Student: The target is AlpA, a phage transcriptional regulator from Rhizobiaceae, or possibly one domain of it. Its site spans helices, strands and loops, with hydrophobic patches among charged residues.

The target sequence is MEISNDNLPERLLKLREVRAVTSLGTSTIYRRMAAGTFPRPLVLSDACVRWKASSIALWIESLPIANDNARAMAAA

The starting binder, a nanobody, is QLQLVESGGGLVQAGGSMRLSCAASRNIEFSLVGWHRQAPGKQRELVAKILFDDTDYADSVKGRFTISRDNTKNTVYLQMNSLKVEDTAVYYCAALDLEDDEYYWGQGTQVTVSS

Structure prediction before any mutation:
Amino acid sequence: MEISNDNLPERLLKLREVRAVTSLGTSTIYRRMAAGTFPRPLVLSDACVRWKASSIALWIESLPIANDNARAMAAA
Amino acid sequence: QLQLVESGGGLVQAGGSMRLSCAASRNIEFSLVGWHRQAPGKQRELVAKILFDDTDYADSVKGRFTISRDNTKNTVYLQMNSLKVEDTAVYYCAALDLEDDEYYWGQGTQVTVSS
């Protein structure tokens, strides 16, 4: 019996794909990488770097949700 | 597309120093940039590479060569110290442009180290 629910294989993304899934521009991605607030790529060879899609997904999940509940402000 | 132009090569005495420059036609701040060399009768070999703040060197040049970048000039440098006759080669700049995922080469600059 074959196990039907294998983990999906990891995807490796080019910068263009990282931009598409995050809606960030290149300079923003690089500024954040320098600041340690965005995942850095894997170096696959002298001519190839890629980002793990799972690392990008985790970064997206870590982003704060905008606070739109102002009703509690009056209790202070 | 991305164009790379090397300069700074020439004749130098063994034990001397030389700095090569690689000027890019557009921003390479976020590119993986490398210096390669090809000596007569040999295959082209990677000498040094830089990506962000990470540098790496061939064992034959460690401690003698330093790769660096000046992003205000779109330029990558190779500072070569304690040069040896075996460092004689054509030196090429190459860069992986992460925007188009394409690899680009310069035309090369000759470095000749005389004894």
């Amino acid at each position: 019996m074959e196990i039907s629910n294998d983990n999906l294989p990891e995807r490796l993304l080019k910068l263009r794909e990282v931009r598409a899934v995050t809606s960030l521009g290149t300079s923003t991605i690089y500024r954040r990488m320098a600041a340690g607030t965005f995942p850095r790529p894997l170096v696959l060879s002298d001519a190839c770097v890629r980002w793990k899609a799972s690392s990008i997904a985790l970064w997206i999940e870590s982003l704060p949700i905008a606070n739109d509940n102002a009703r509690a402000m009056a209790a202070a | 597309q991305l164009q790379l132009v090397e300069s700074g090569g020439g004749l130098v005495q063994a034990g001397g120093s030389m700095r090569l420059s690689c000027a890019a036609s557009r921003n390479i701040e976020f590119s993986l940039v490398g210096w390669h060399r090809q000596a007569p009768g040999k295959q082209r070999e990677l000498v040094a590479k830089i990506l962000f703040d990470d540098t790496d060197y061939a064992d034959s040049v460690k401690g003698r060569f330093t790769i660096s970048r000046d992003n205000t000039k779109n330029t990558v440098y190779l500072q070569m110290n304690s040069l040896k006759v075996e460092d004689t080669a054509v030196y090429y700049c190459a860069a992986l442009d992460l925007e188009d995922d394409e690899y680009y080469w310069g035309q090369g600059t000759q470095v000749t180290v005389s004894s």

Tutor: All structures and outcomes here are computed predictions, untested by experiment. Numbering runs sequentially along each chain, not by an antibody scheme. Each candidate modifies the baseline, the best binder so far.

Student: What comes of aspartate 54 to tyrosine in CDR2, with aspartate 101 to glutamate in CDR3?

Tutor: This candidate scores above the start and becomes the baseline. Asp54 only grazes target Arg40, whereas Tyr54 rests against target Val43, and binder Leu32 and Leu51 gain hydrophobic contacts. Position 101 keeps its salt bridge to target Lys14 but loses that to Arg50. Better packing may explain the gain, though neither replacement is isolated here.

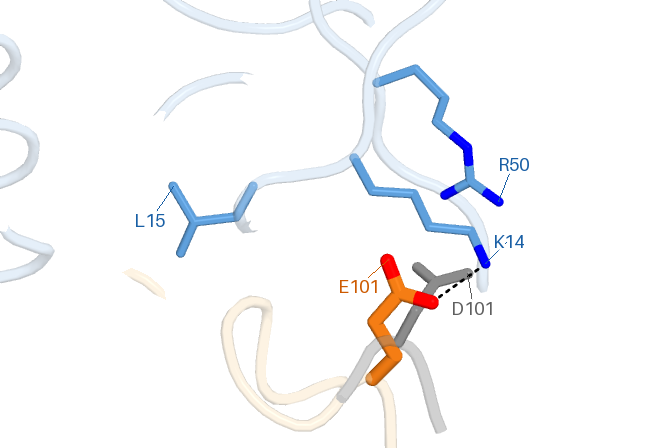
Aspartate 101 (gray) to glutamate (orange), with target Lys14, Leu15 and Arg50 in blue. These views use one predicted model apiece and draw its polar contacts as dashes; the text follows the consensus of the predictions, so the two can differ.

Student: And phenylalanine 30 to leucine in CDR1, with tyrosine 103 to aspartate in CDR3?

Tutor: Binding is far less likely, by the model, which finds no reliable pose. Binder Phe30 normally touches target Tyr30 and Ala34, while Tyr103 hydrogen-bonds to the backbone of target Asp46. Lost packing or repulsion between aspartates could be responsible.

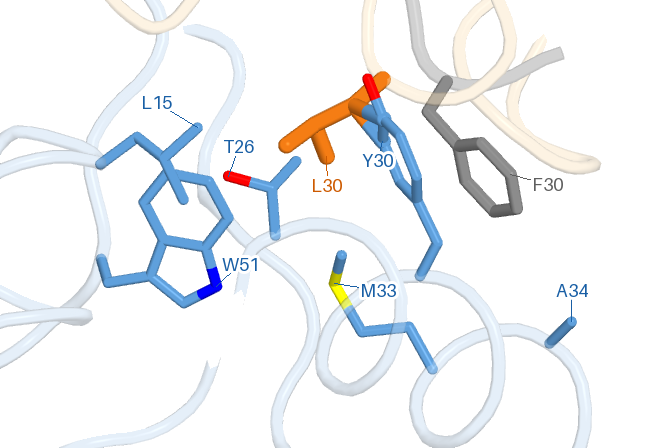
Phenylalanine 30 to leucine, near target Tyr30, Met33 and Ala34.

Student: What about glutamate 99 to tyrosine in CDR3?

Tutor: It scores below the baseline. The ring reaches target Tyr30, but glutamate's hydrogen bond to target Thr26 disappears, as does binder Asp53's salt bridge to target Arg40. The new contacts apparently cannot compensate.

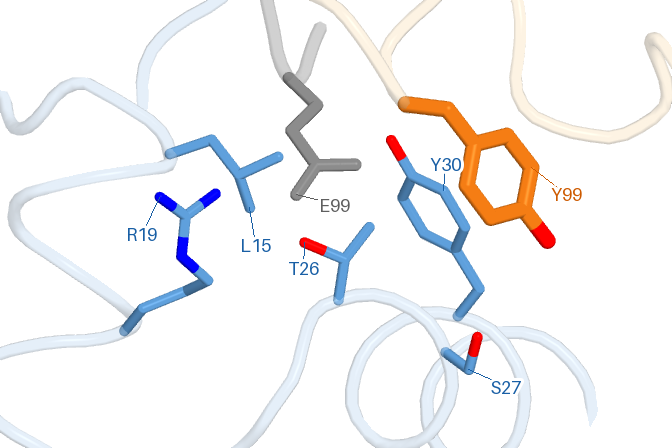
Glutamate 99 to tyrosine, with target Arg19, Thr26 and Tyr30.

Student: How does phenylalanine 52 to tyrosine in CDR2 fare?

Tutor: By the model, it is less likely to bind. Phe52 lies against target Met33 and Arg40. Tyrosine hydrogen-bonds to the backbone of target Ala34 but leaves Met33, suggesting that a hydroxyl suits this patch poorly.

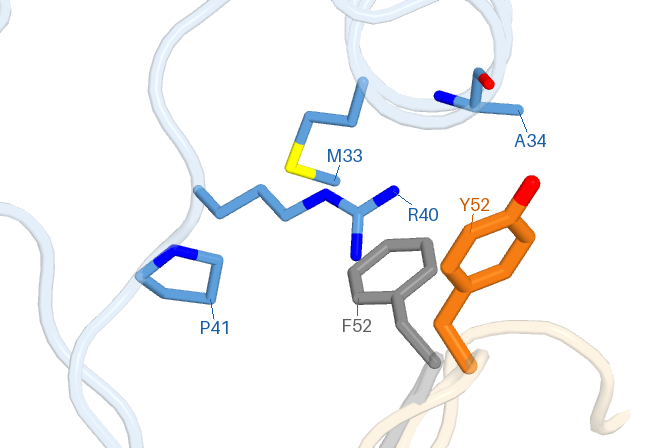
Phenylalanine 52 to tyrosine, beside target Met33, Ala34 and Arg40.

Student: And tyrosine 54 to glutamine?

Tutor: That scores below the baseline. Glutamine makes no lasting contact, so the ring's cover of target Val43 probably matters.

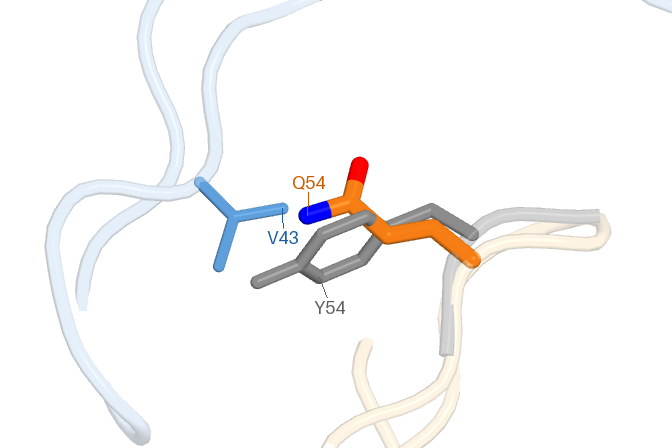
Tyrosine 54 to glutamine, with target Val43.

Student: Suppose we combine phenylalanine 30 to methionine with glutamate 101 to tryptophan?

Tutor: The candidate falls far below the baseline, with no dependable placement. It gives up both the ring against target Tyr30 and the charge paired with target Lys14, and either loss could matter.

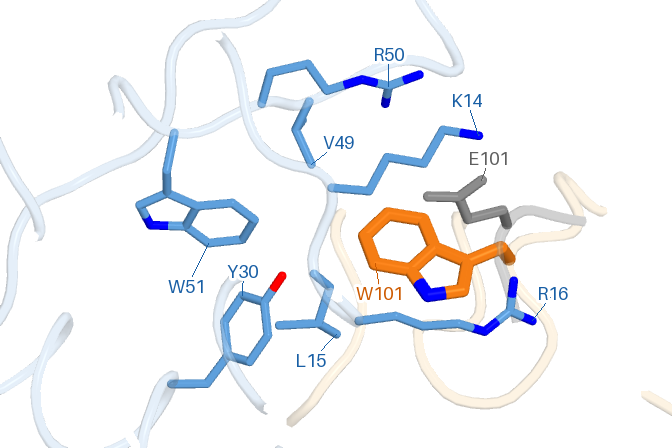
Glutamate 101 to tryptophan, near target Lys14, Arg16 and Arg50.

Student: What does phenylalanine 52 to glutamate do?

Tutor: It makes binding far less likely, by the model, and leaves the pose uncertain. Target Arg40 might seem to invite an acid, but nonpolar contact with that arginine and Met33 appears more useful.

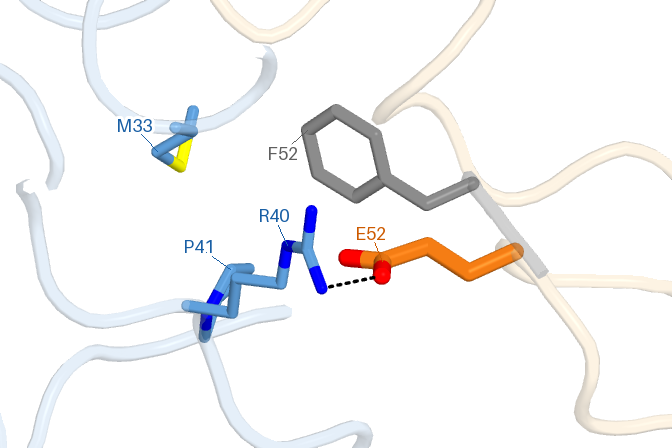
Phenylalanine 52 to glutamate, with target Met33, Arg40 and Pro41.

Student: And tyrosine 103 to arginine?

Tutor: This is more likely to bind, by the model, and joins Tyr54 and Glu101 in the baseline. Arginine gives up packing against target Ala47 but keeps the backbone hydrogen bond to target Asp46 and adds a salt bridge to it. That charge pairing plausibly explains the gain.

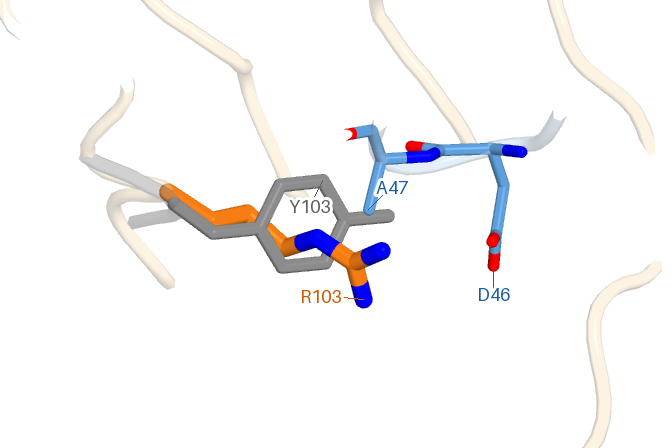
Tyrosine 103 to arginine, beside target Asp46 and Ala47.

Student: What about aspartate 97 to glycine in CDR3, with arginine 103 to leucine?

Tutor: Together they score far below the baseline. Leucine touches target Ala47 but cannot make arginine's polar bonds to Asp46, and glycine loses a glancing contact with target Tyr30. Either replacement could contribute.

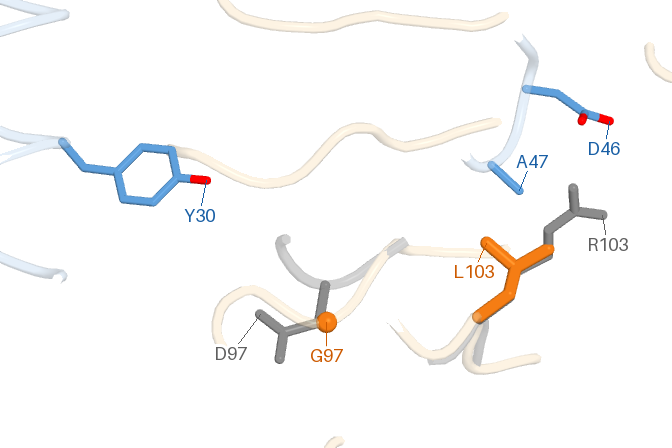
Arginine 103 to leucine and aspartate 97 to glycine, with target Tyr30, Asp46 and Ala47.

Student: How about leucine 51 to proline in CDR2?

Tutor: The model rates it far less likely to bind and settles on no convincing pose. Leu51 covers target Val43 and Val49. Proline probably sacrifices that packing and may distort the backbone.

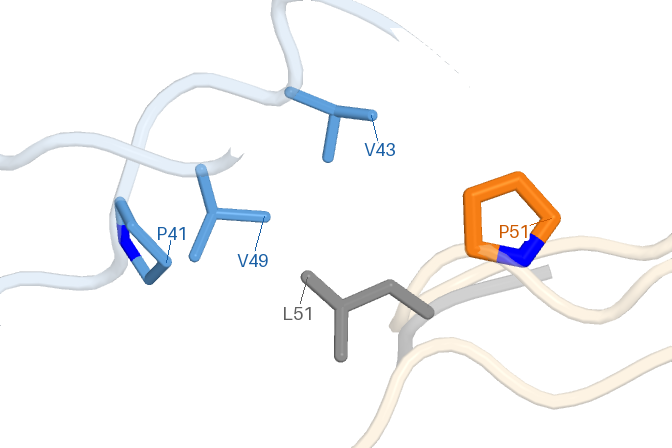
Leucine 51 to proline, near target Pro41, Val43 and Val49.

Student: And phenylalanine 30 to aspartate, with aspartate 100 to tryptophan in CDR3?

Tutor: They score far below the baseline. Binder Asp30 still contacts target Tyr30 but loses Ala34, while position 100, previously unengaged, meets target Arg16. A charge in a nonpolar patch may be costly, though tryptophan could also hurt.

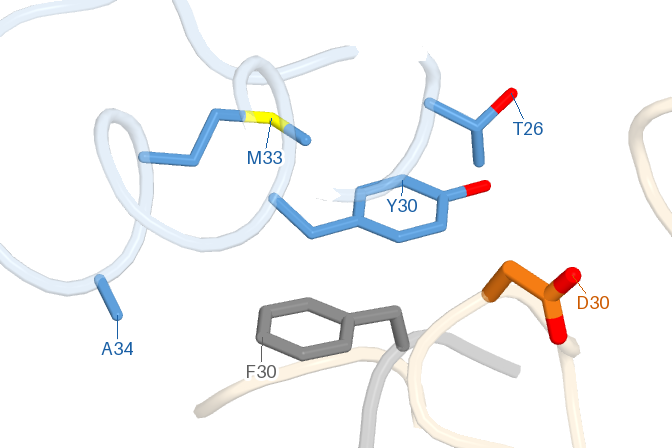
Phenylalanine 30 to aspartate, with target Tyr30, Met33 and Ala34.

Student: What does aspartate 97 to glycine do alone?

Tutor: It lands far below the baseline. The faint contact with target Tyr30 goes, and binder Leu51 leaves target Val49, which hardly explains so large a drop. Perhaps aspartate holds CDR3 in a shape that flexible glycine cannot.

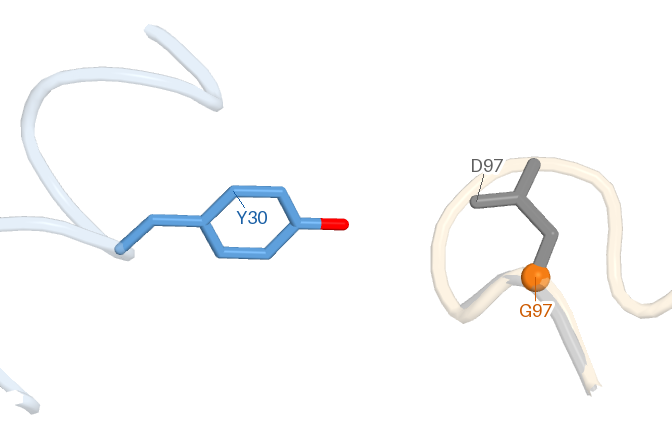
Aspartate 97 to glycine, beside target Tyr30.

Student: What follows from phenylalanine 30 to tryptophan plus glutamate 99 to tyrosine?

Tutor: Binding becomes far less likely, by the model. Tryptophan keeps phenylalanine's partners, but Tyr99, while touching target Leu15, forfeits the salt bridge to target Arg19 and the hydrogen bond to Thr26. That fits the earlier Tyr99 result, although tryptophan's bulk may contribute.

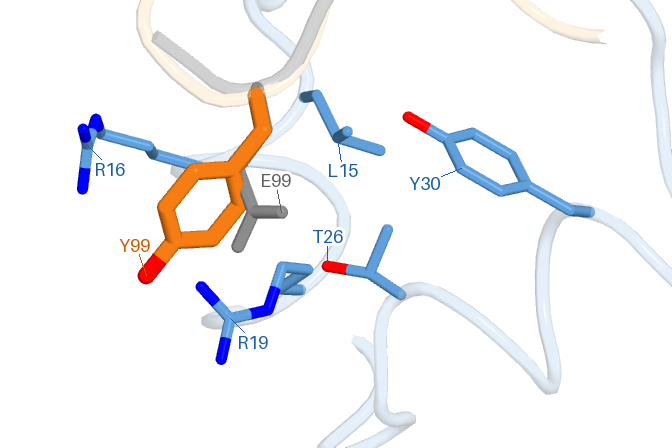
Glutamate 99 to tyrosine, with target Leu15, Arg19 and Thr26.

Student: And phenylalanine 52 to leucine?

Tutor: It scores about level with the baseline, so Phe52 stays. Leucine retains contact with target Arg40, while binder Phe30 takes over target Met33. A nonpolar side chain seems sufficient here, even without a ring.

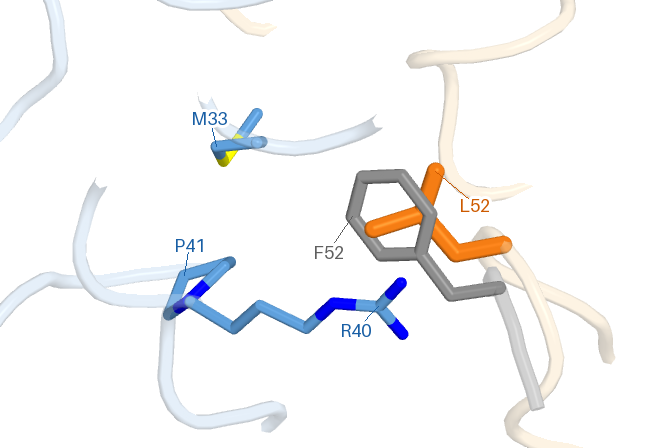
Phenylalanine 52 to leucine, near target Met33, Arg40 and Pro41.

Student: What about phenylalanine 30 to methionine with leucine 32 to arginine, both in CDR1?

Tutor: This candidate scores far below the baseline. Met30 nestles among target residues including Leu15 and Trp51. Arg32 hydrogen-bonds to the backbone of target Asp46 but abandons leucine's contacts with Val43 and Val49. Uncovering those valines may be the cost, though the two effects cannot be separated.

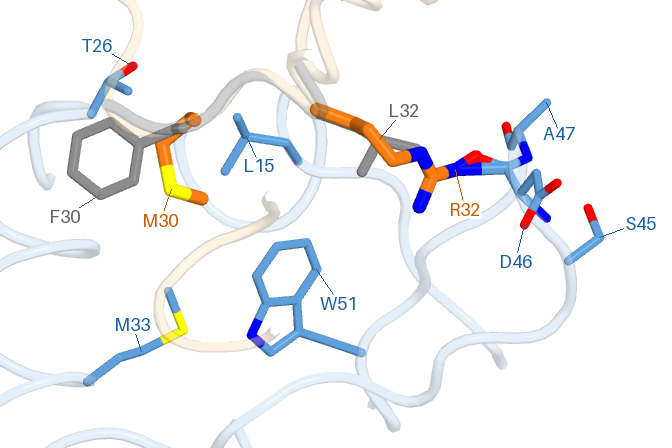
Phenylalanine 30 to methionine and leucine 32 to arginine, with the old binder overlaid on the new pose near target Leu15, Asp46 and Trp51.

Student: And glutamate 29 to valine in CDR1?

Tutor: By the model, it is about as likely to bind, and it is not kept. Glu29 only brushes target Ala34, whereas valine meets target Tyr30. Binder Phe30 shifts partners and Glu99 loses its hydrogen bond to target Thr26, so gains and losses may cancel.

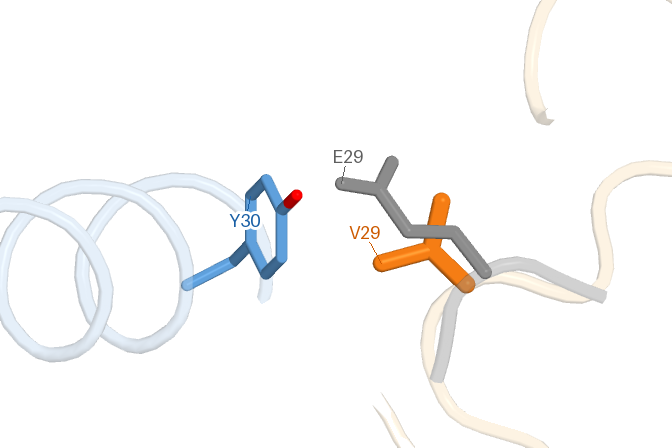
Glutamate 29 to valine beside target Tyr30, with the old binder overlaid on the new pose.

Student: How do tyrosine 54 to phenylalanine and arginine 103 to asparagine fare together?

Tutor: They score far below the baseline. Phe54 still covers target Val43, and Asn103 keeps the backbone hydrogen bond to target Asp46 but not the salt bridge. The missing charge is a likely cause, though the lost hydroxyl may matter too.

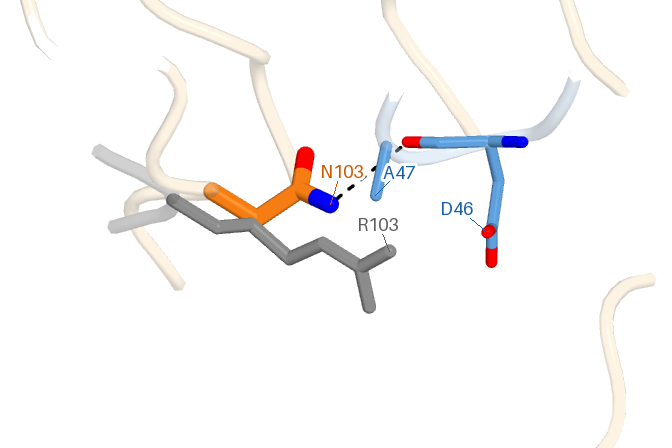
Arginine 103 to asparagine, with target Asp46 and Ala47.

Student: Which design is best overall?

Tutor: The one carrying aspartate 54 to tyrosine, aspartate 101 to glutamate and tyrosine 103 to arginine. It scores far above the start, with moderate confidence in its predicted interface.

Its sequence is QLQLVESGGGLVQAGGSMRLSCAASRNIEFSLVGWHRQAPGKQRELVAKILFDYTDYADSVKGRFTISRDNTKNTVYLQMNSLKVEDTAVYYCAALDLEDEERYWGQGTQVTVSS

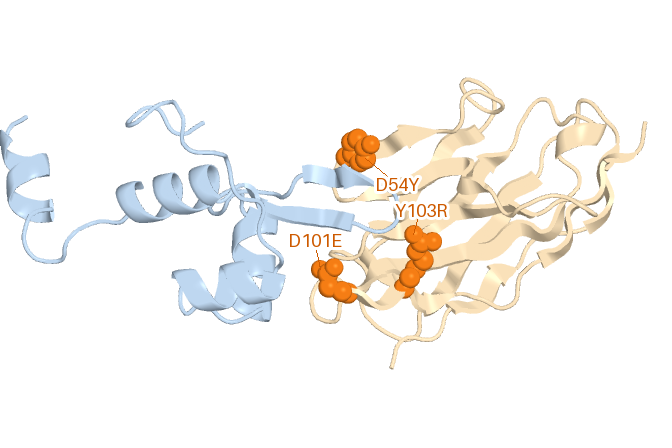
The final complex, with the target pale blue, the binder pale orange and the side chains that differ from the start as orange spheres.

Student: So what does this target want from a binder?

Tutor: The predictions favor nonpolar packing flanked by matched charges. Binder Leu32, Leu51, Tyr54 and Leu98 cover the patch formed by target Val43 and Val49. Binder Phe30 lies against target Tyr30 and Ala34, though it is never replaced alone, and position 52 suits phenylalanine or leucine. Acidic side chains at 99 and 101 face target Arg19, Lys14 and Arg50, while arginine at 103 pairs with target Asp46.

The predictions argue against removing those charges, putting tyrosine or glutamate at 52, or trading the ring at 54 for glutamine. They also disfavor proline at 51 and glycine at 97, where a residue with little target contact may still support the binding loop.